Designing a minibinder against ribosomal protein bL9

The target is large ribosomal subunit protein bL9 from the Parcubacteria group.

Target sequence: MSKKVKIILLEDVPNIGRAGDIVAVTEGYARNMLIPQTKAALATTQSEKTLQEKKMRAAKISQTQLAILQSQADSLMNTELFITARLKDGEQIYGQIKPAQIIKALNEQAHLNLTAKSISLAEPITSIGTFDTTVNLSPDVETVIKVTVIANPKTKPASVDEDD

Starting binder sequence: DLEEQKEILEELLQQLEQQLKMYEGSDESLEKQLSNIEDEELKEKIYKKMRKFAAKQIVKIKKFIKIVEELLKEVEAEEKAEESQ

All structures and binding outcomes here are computed predictions, with nothing measured in the laboratory.

1. What does L42Q+F53Y+K60L, all in the binder's second helix, do to the starting design? The set is predicted to be harmless. Polar Q42 gives up leucine's contact with target I150, while Y53 rests against target S75 as phenylalanine did. L60 cannot make lysine's hydrogen bond to that serine. Neither lost contact seems essential, although combined swaps can mask one another. The starting sequence remains the working design.

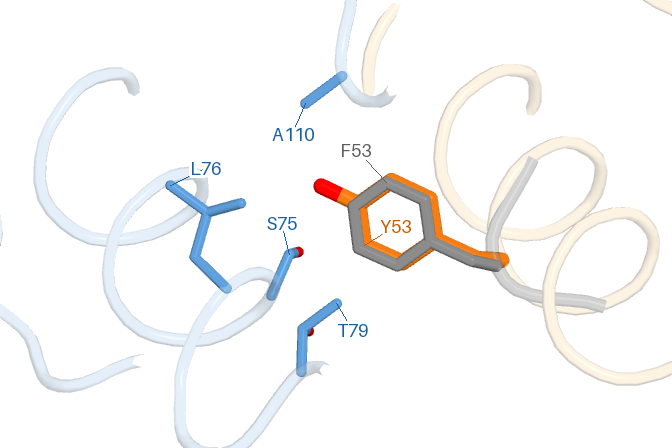
F53Y is shown near target S75, L76, T79 and A110, with the old side chain gray, the new one orange and target residues blue. Throughout, dashed lines are the polar contacts of just the one model drawn; only those that persist from model to model count as bonds in the text.

2. How does Q5W+Q19N+L42I fare? Predicted binding is weaker, and the set is dropped. In the first helix, W5 lies against target A58 and I61 but loses glutamine's hydrogen bond to target R57. N19, one carbon shorter than glutamine, no longer bonds to the backbone of target H111. In the second helix, I42 only grazes target I150, which binder I37 also leaves. These losses may add up, but no single swap can be blamed.

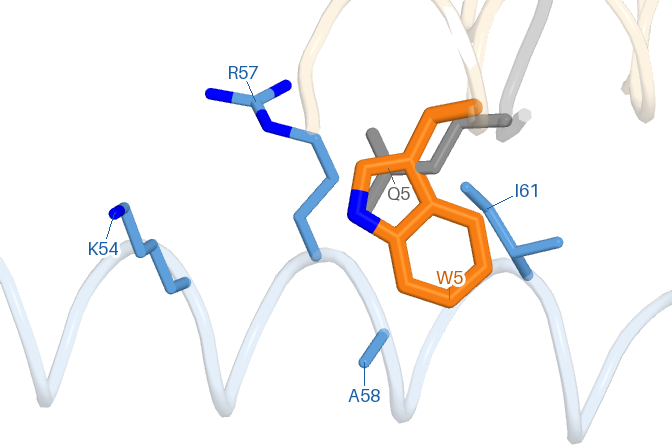
Q5W is shown with target K54, R57, A58 and I61.

3. What happens with E74S, in the second helix? Predicted binding is about the same. The glutamate only brushes target R57, whereas serine forms a hydrogen bond with it. A new bond at an exposed arginine may be worth little because water competes for both partners. The working design keeps E74.

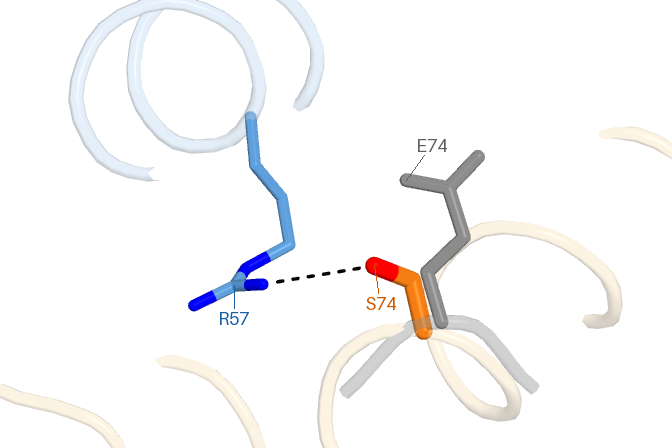
E74S is shown with target R57.

4. What is the effect of Y23F, in the first helix? It is predicted to improve binding. Tyrosine lies against target A110 and H111 and hydrogen-bonds to the backbone of A110. Phenylalanine keeps both ring contacts without the hydroxyl, and binder F53 gains a contact with target L76. Perhaps the hydroxyl's bond does not repay the cost of removing it from water, or the plain ring lets neighboring residues settle better. Y23F enters the working design.

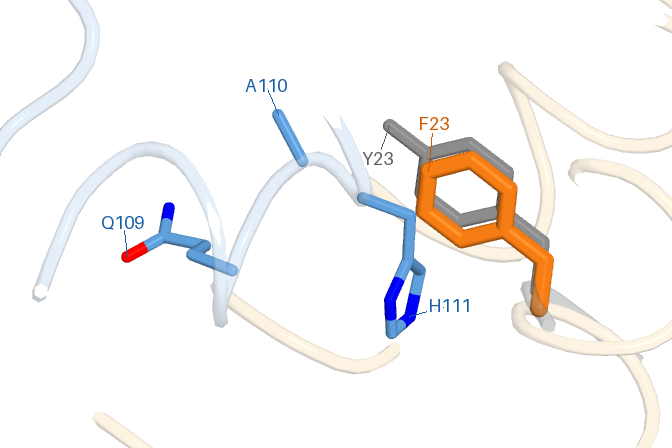
Y23F is shown with target Q109, A110 and H111.

5. With F23 in place, what does E74S do? The model finds essentially no change in binding. Serine again hydrogen-bonds to target R57, replacing the glutamate's faint contacts with target R57 and K60, and binder V75 comes against R57. On both backgrounds the extra bond brings no clear benefit, so the swap is left out.

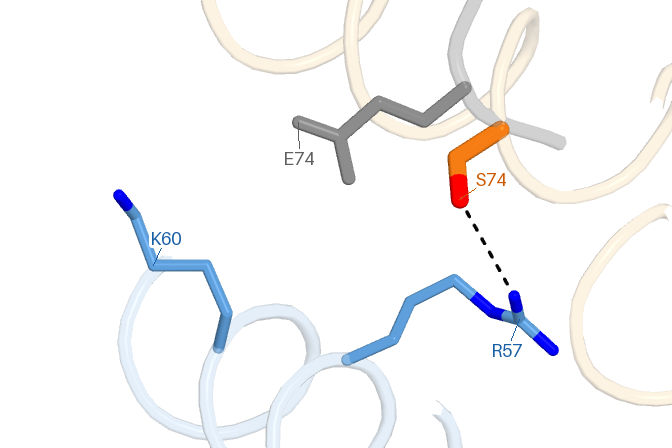
E74S is shown with target R57 and K60.

6. How does I67L, in the second helix, compare with the working design? It is predicted to be harmless, with no clear gain. Isoleucine hardly reaches target T64, while leucine, which branches farther from the backbone, sits against it. The two are similarly hydrophobic, and the added contact may be too small to matter. I67 stays.

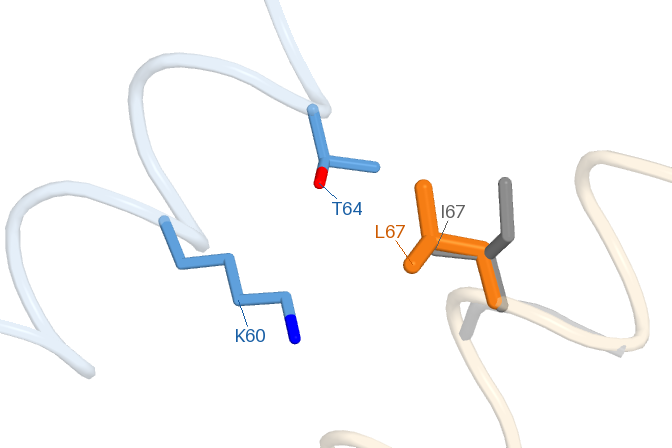
I67L is shown with target K60 and T64.

7. What follows from Q5E, near the start of the first helix? The design is predicted to bind about as tightly as before. Glutamate turns the hydrogen bond with target R57 into a salt bridge and keeps the contact with target I61, while binder F53 loses touch with target L76. An amide and an acid of the same length seem to serve equally well here. The working design retains Q5.

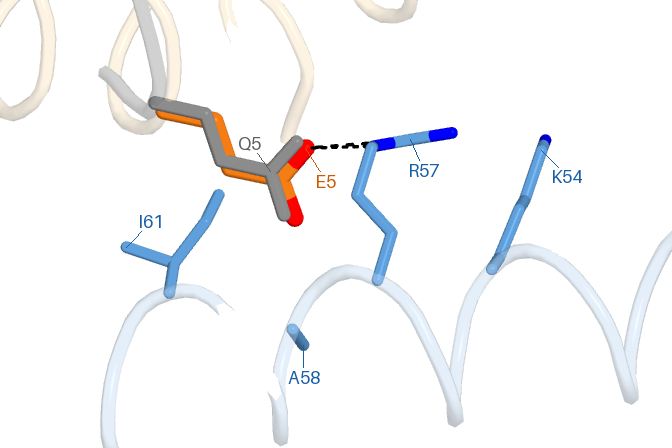
Q5E is shown with target K54, R57, A58 and I61.

8. What does E78D do, late in the second helix? Predicted binding holds level. Aspartate is shorter than glutamate but still forms the salt bridge with target R57, and binder V75 gains a contact with that arginine. The long, flexible arginine can probably accommodate either acid. The swap is not carried forward.

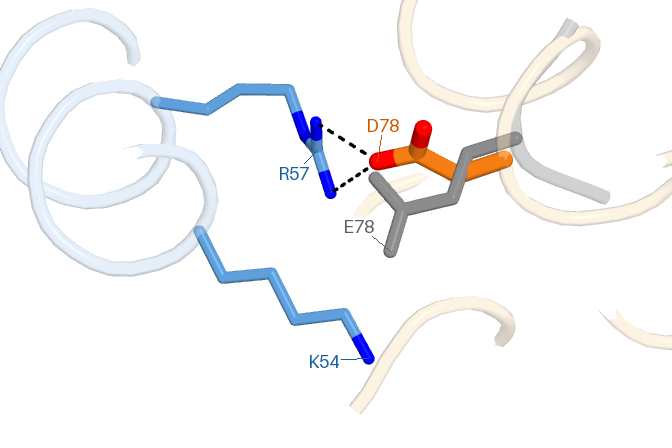
E78D is shown with target K54 and R57.

9. How does Q19L+N36I+E78A fare? The design is far less likely to bind, by the model, and is discarded. L19 touches target H111 but cannot hydrogen-bond to its backbone as glutamine does. In the binder's connecting loop, I36 rests on target T84, which asparagine only skims. A78 loses the salt bridge to target R57. Hydrophobic contact evidently fails to make up for what is lost, though the cost cannot be divided among the three swaps.

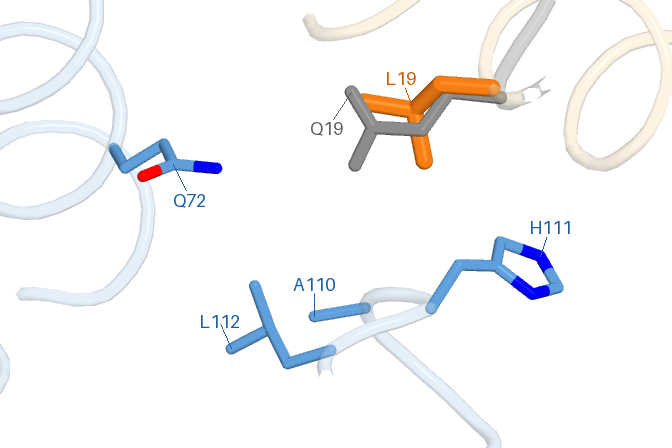
Q19L is shown with target Q72, A110, H111 and L112.

10. What is the effect of E38A, in the binder's loop? It is predicted to be neutral. Glutamate makes only glancing contact with target P153, and alanine makes no lasting contact at all. In this design the side chain appears to contribute little, and E38 stays.

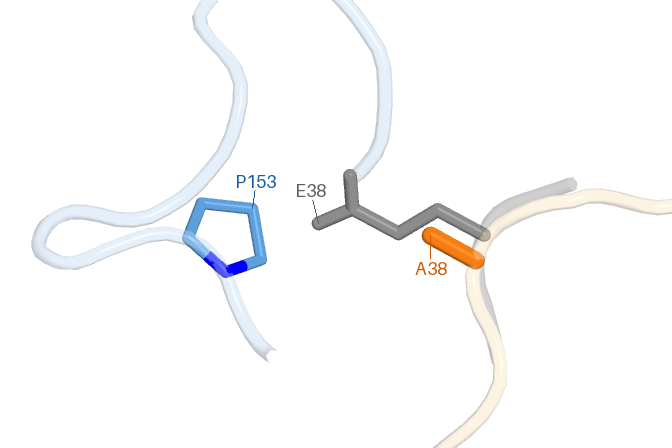
E38A is shown with target P153.

11. And what about E38Q at the same position? Again, predicted binding hardly moves. Glutamine keeps the glutamate's length without its charge, and the faint contact with target P153 disappears. Together with the alanine trial, this suggests that neither size nor charge matters much here. The working design is unchanged.

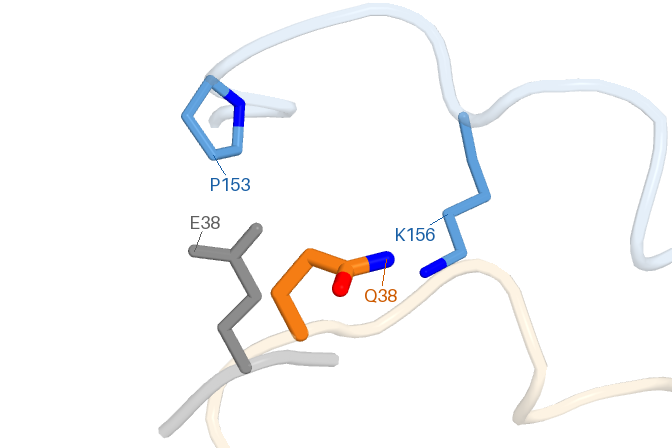
E38Q is shown with target P153 and K156.

12. What happens with L9F+Q33E+F53Y? The set is predicted to impair binding severely and is rejected. Beforehand, binder L9 sits against target I61, Q33 lies at the fringe of target E108, and F53 contacts target S75, L76 and A110. Afterward the model cannot place the binder reliably, so the new contacts are unknown. A ring at position 9 might crowd the interface, and E33 might repel target E108. F53Y was tolerated among the swaps of trial 1, but that was before Y23F, so it cannot be cleared.

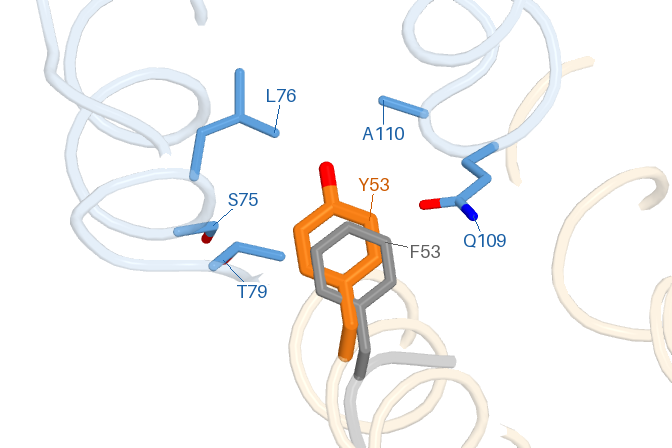
F53Y is shown with target S75, L76, T79, Q109 and A110.

13. How does L2H+K49E+K60I compare? This variant is predicted to bind more weakly and is set aside. H2, at the binder's tip, loses leucine's marginal contact with target R57. In the second helix, K49E removes the salt bridge to target E80 and puts a like charge in its place, while I60 gives up the hydrogen bond to target S75. Since that bond was also lost in trial 1 without evident cost, the charge reversal is a plausible cause, though it is never tested alone.

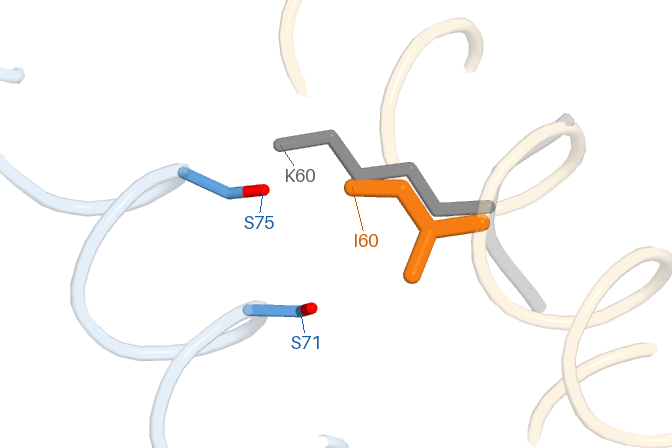
K60I is shown with target S71 and S75.

14. What does E78K do? Binding is predicted to stay much the same. The salt bridge with target R57 goes, but lysine finds a new partner in target E53. Binder Q5 and V75 also gain contacts with target R57, and Q19 bonds to the backbone of target A110. Position 78 seems to accept either charge when a partner is within reach. The working design keeps E78.

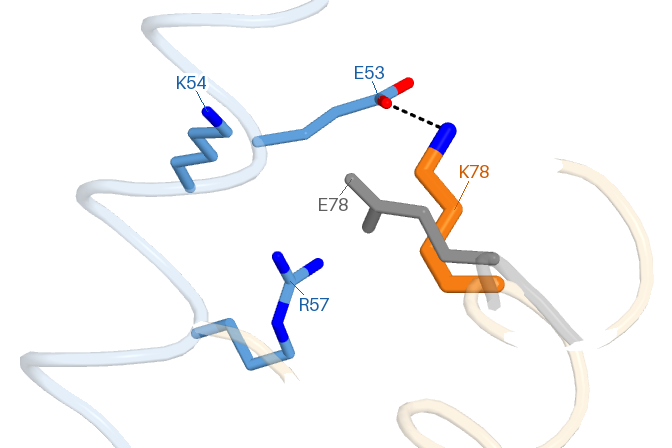
E78K is shown with target E53, K54 and R57.

15. What is the result of L16Y+K60H+L71W? Predicted binding is much weaker, and the set is dropped. Y16, in the first helix, meets target I68 as leucine did, and H60 touches target S75 without lysine's hydrogen bond. W71, in the second helix, keeps leucine's contacts with target K60 and I61 and adds T64. However, binder L9 leaves target I61, F53 leaves target S75, and Q5 loses its bond to target R57. The bulkier rings may push the helices out of their fit, but their separate effects are unknown.

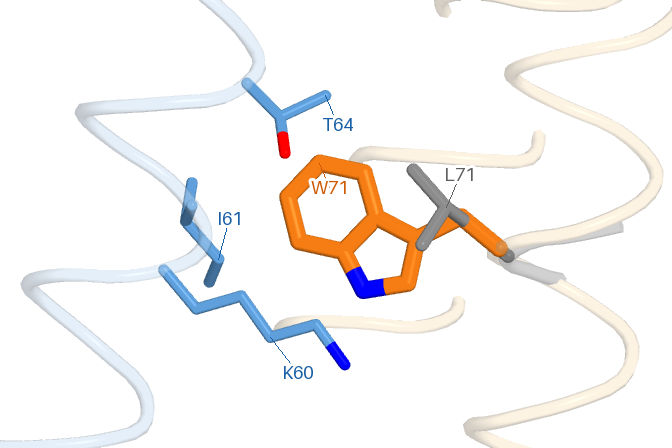
L71W is shown with target K60, I61 and T64, with the old binder laid onto the new pose.

16. How does M22G+Q57N+F64E fare? The design is predicted to bind more tightly, and all three swaps are kept. In the first helix, G22 replaces methionine's side-chain contact with target H111 with a hydrogen bond from its own backbone. In the second, N57 preserves glutamine's bond to target S75. E64 loses phenylalanine's contact with target A67 but still touches I68 and now hydrogen-bonds to S71. Binder Q19 shifts its bond from the backbone of target H111 to that of A110, F53 moves from target S75 to Q109, and K60 releases S75. A closer polar fit may explain the gain, but no swap is isolated.

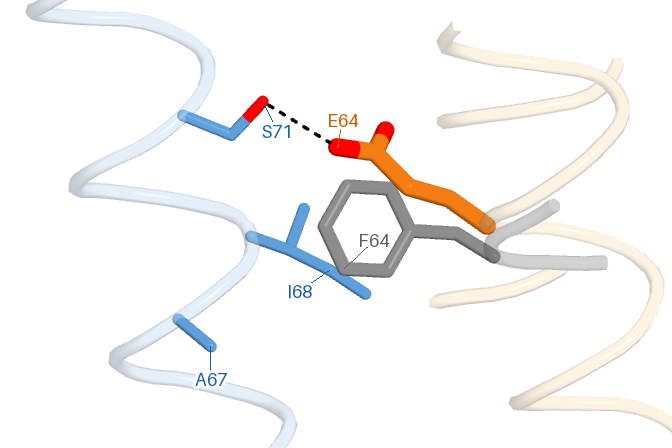
F64E is shown with target A67, I68 and S71.

The best design overall carries M22G+Y23F+Q57N+F64E and is predicted to bind far more strongly than the starting one.

Final binder sequence: DLEEQKEILEELLQQLEQQLKGFEGSDESLEKQLSNIEDEELKEKIYKKMRKFAAKNIVKIKKEIKIVEELLKEVEAEEKAEESQ

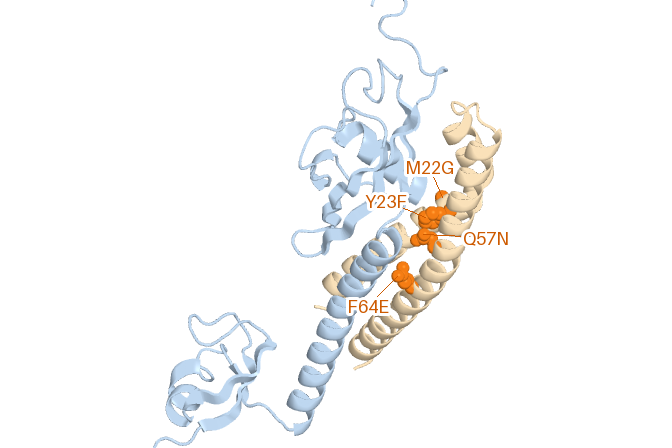
The final complex is shown with the target pale blue, the binder pale orange and side chains that differ from the start as orange spheres.

What does this target want from a binder? The predictions favor moderately sized hydrophobic side chains along the target helix bearing I61, T64, Q65 and I68, supplied by binder I8, L9, L12, L16 and L71. Around target A110 and H111, they favor phenylalanine over tyrosine at binder position 23, the only gain traced to a single swap. The best model also has F53 and a hydrogen-bonding Q19 there. As a group, G22, N57 and E64 are favored, bonding to target H111, S75 and S71 respectively.

Farther out, binder I37 and L42 cover target I150, I46 meets target F82, and K49 pairs with target E80. Binder E74, E78 and E82 face the target's basic K60, R57 and K54, although positions 74 and 78 tolerate other polar residues, and positions 38 and 67 are forgiving too.

The predictions argue against combinations that put large rings at binder positions 5, 9, 16 or 71, remove the hydrogen bond at 19, or make 49 acidic. Each of these warnings comes from grouped swaps, so none is established for a position alone.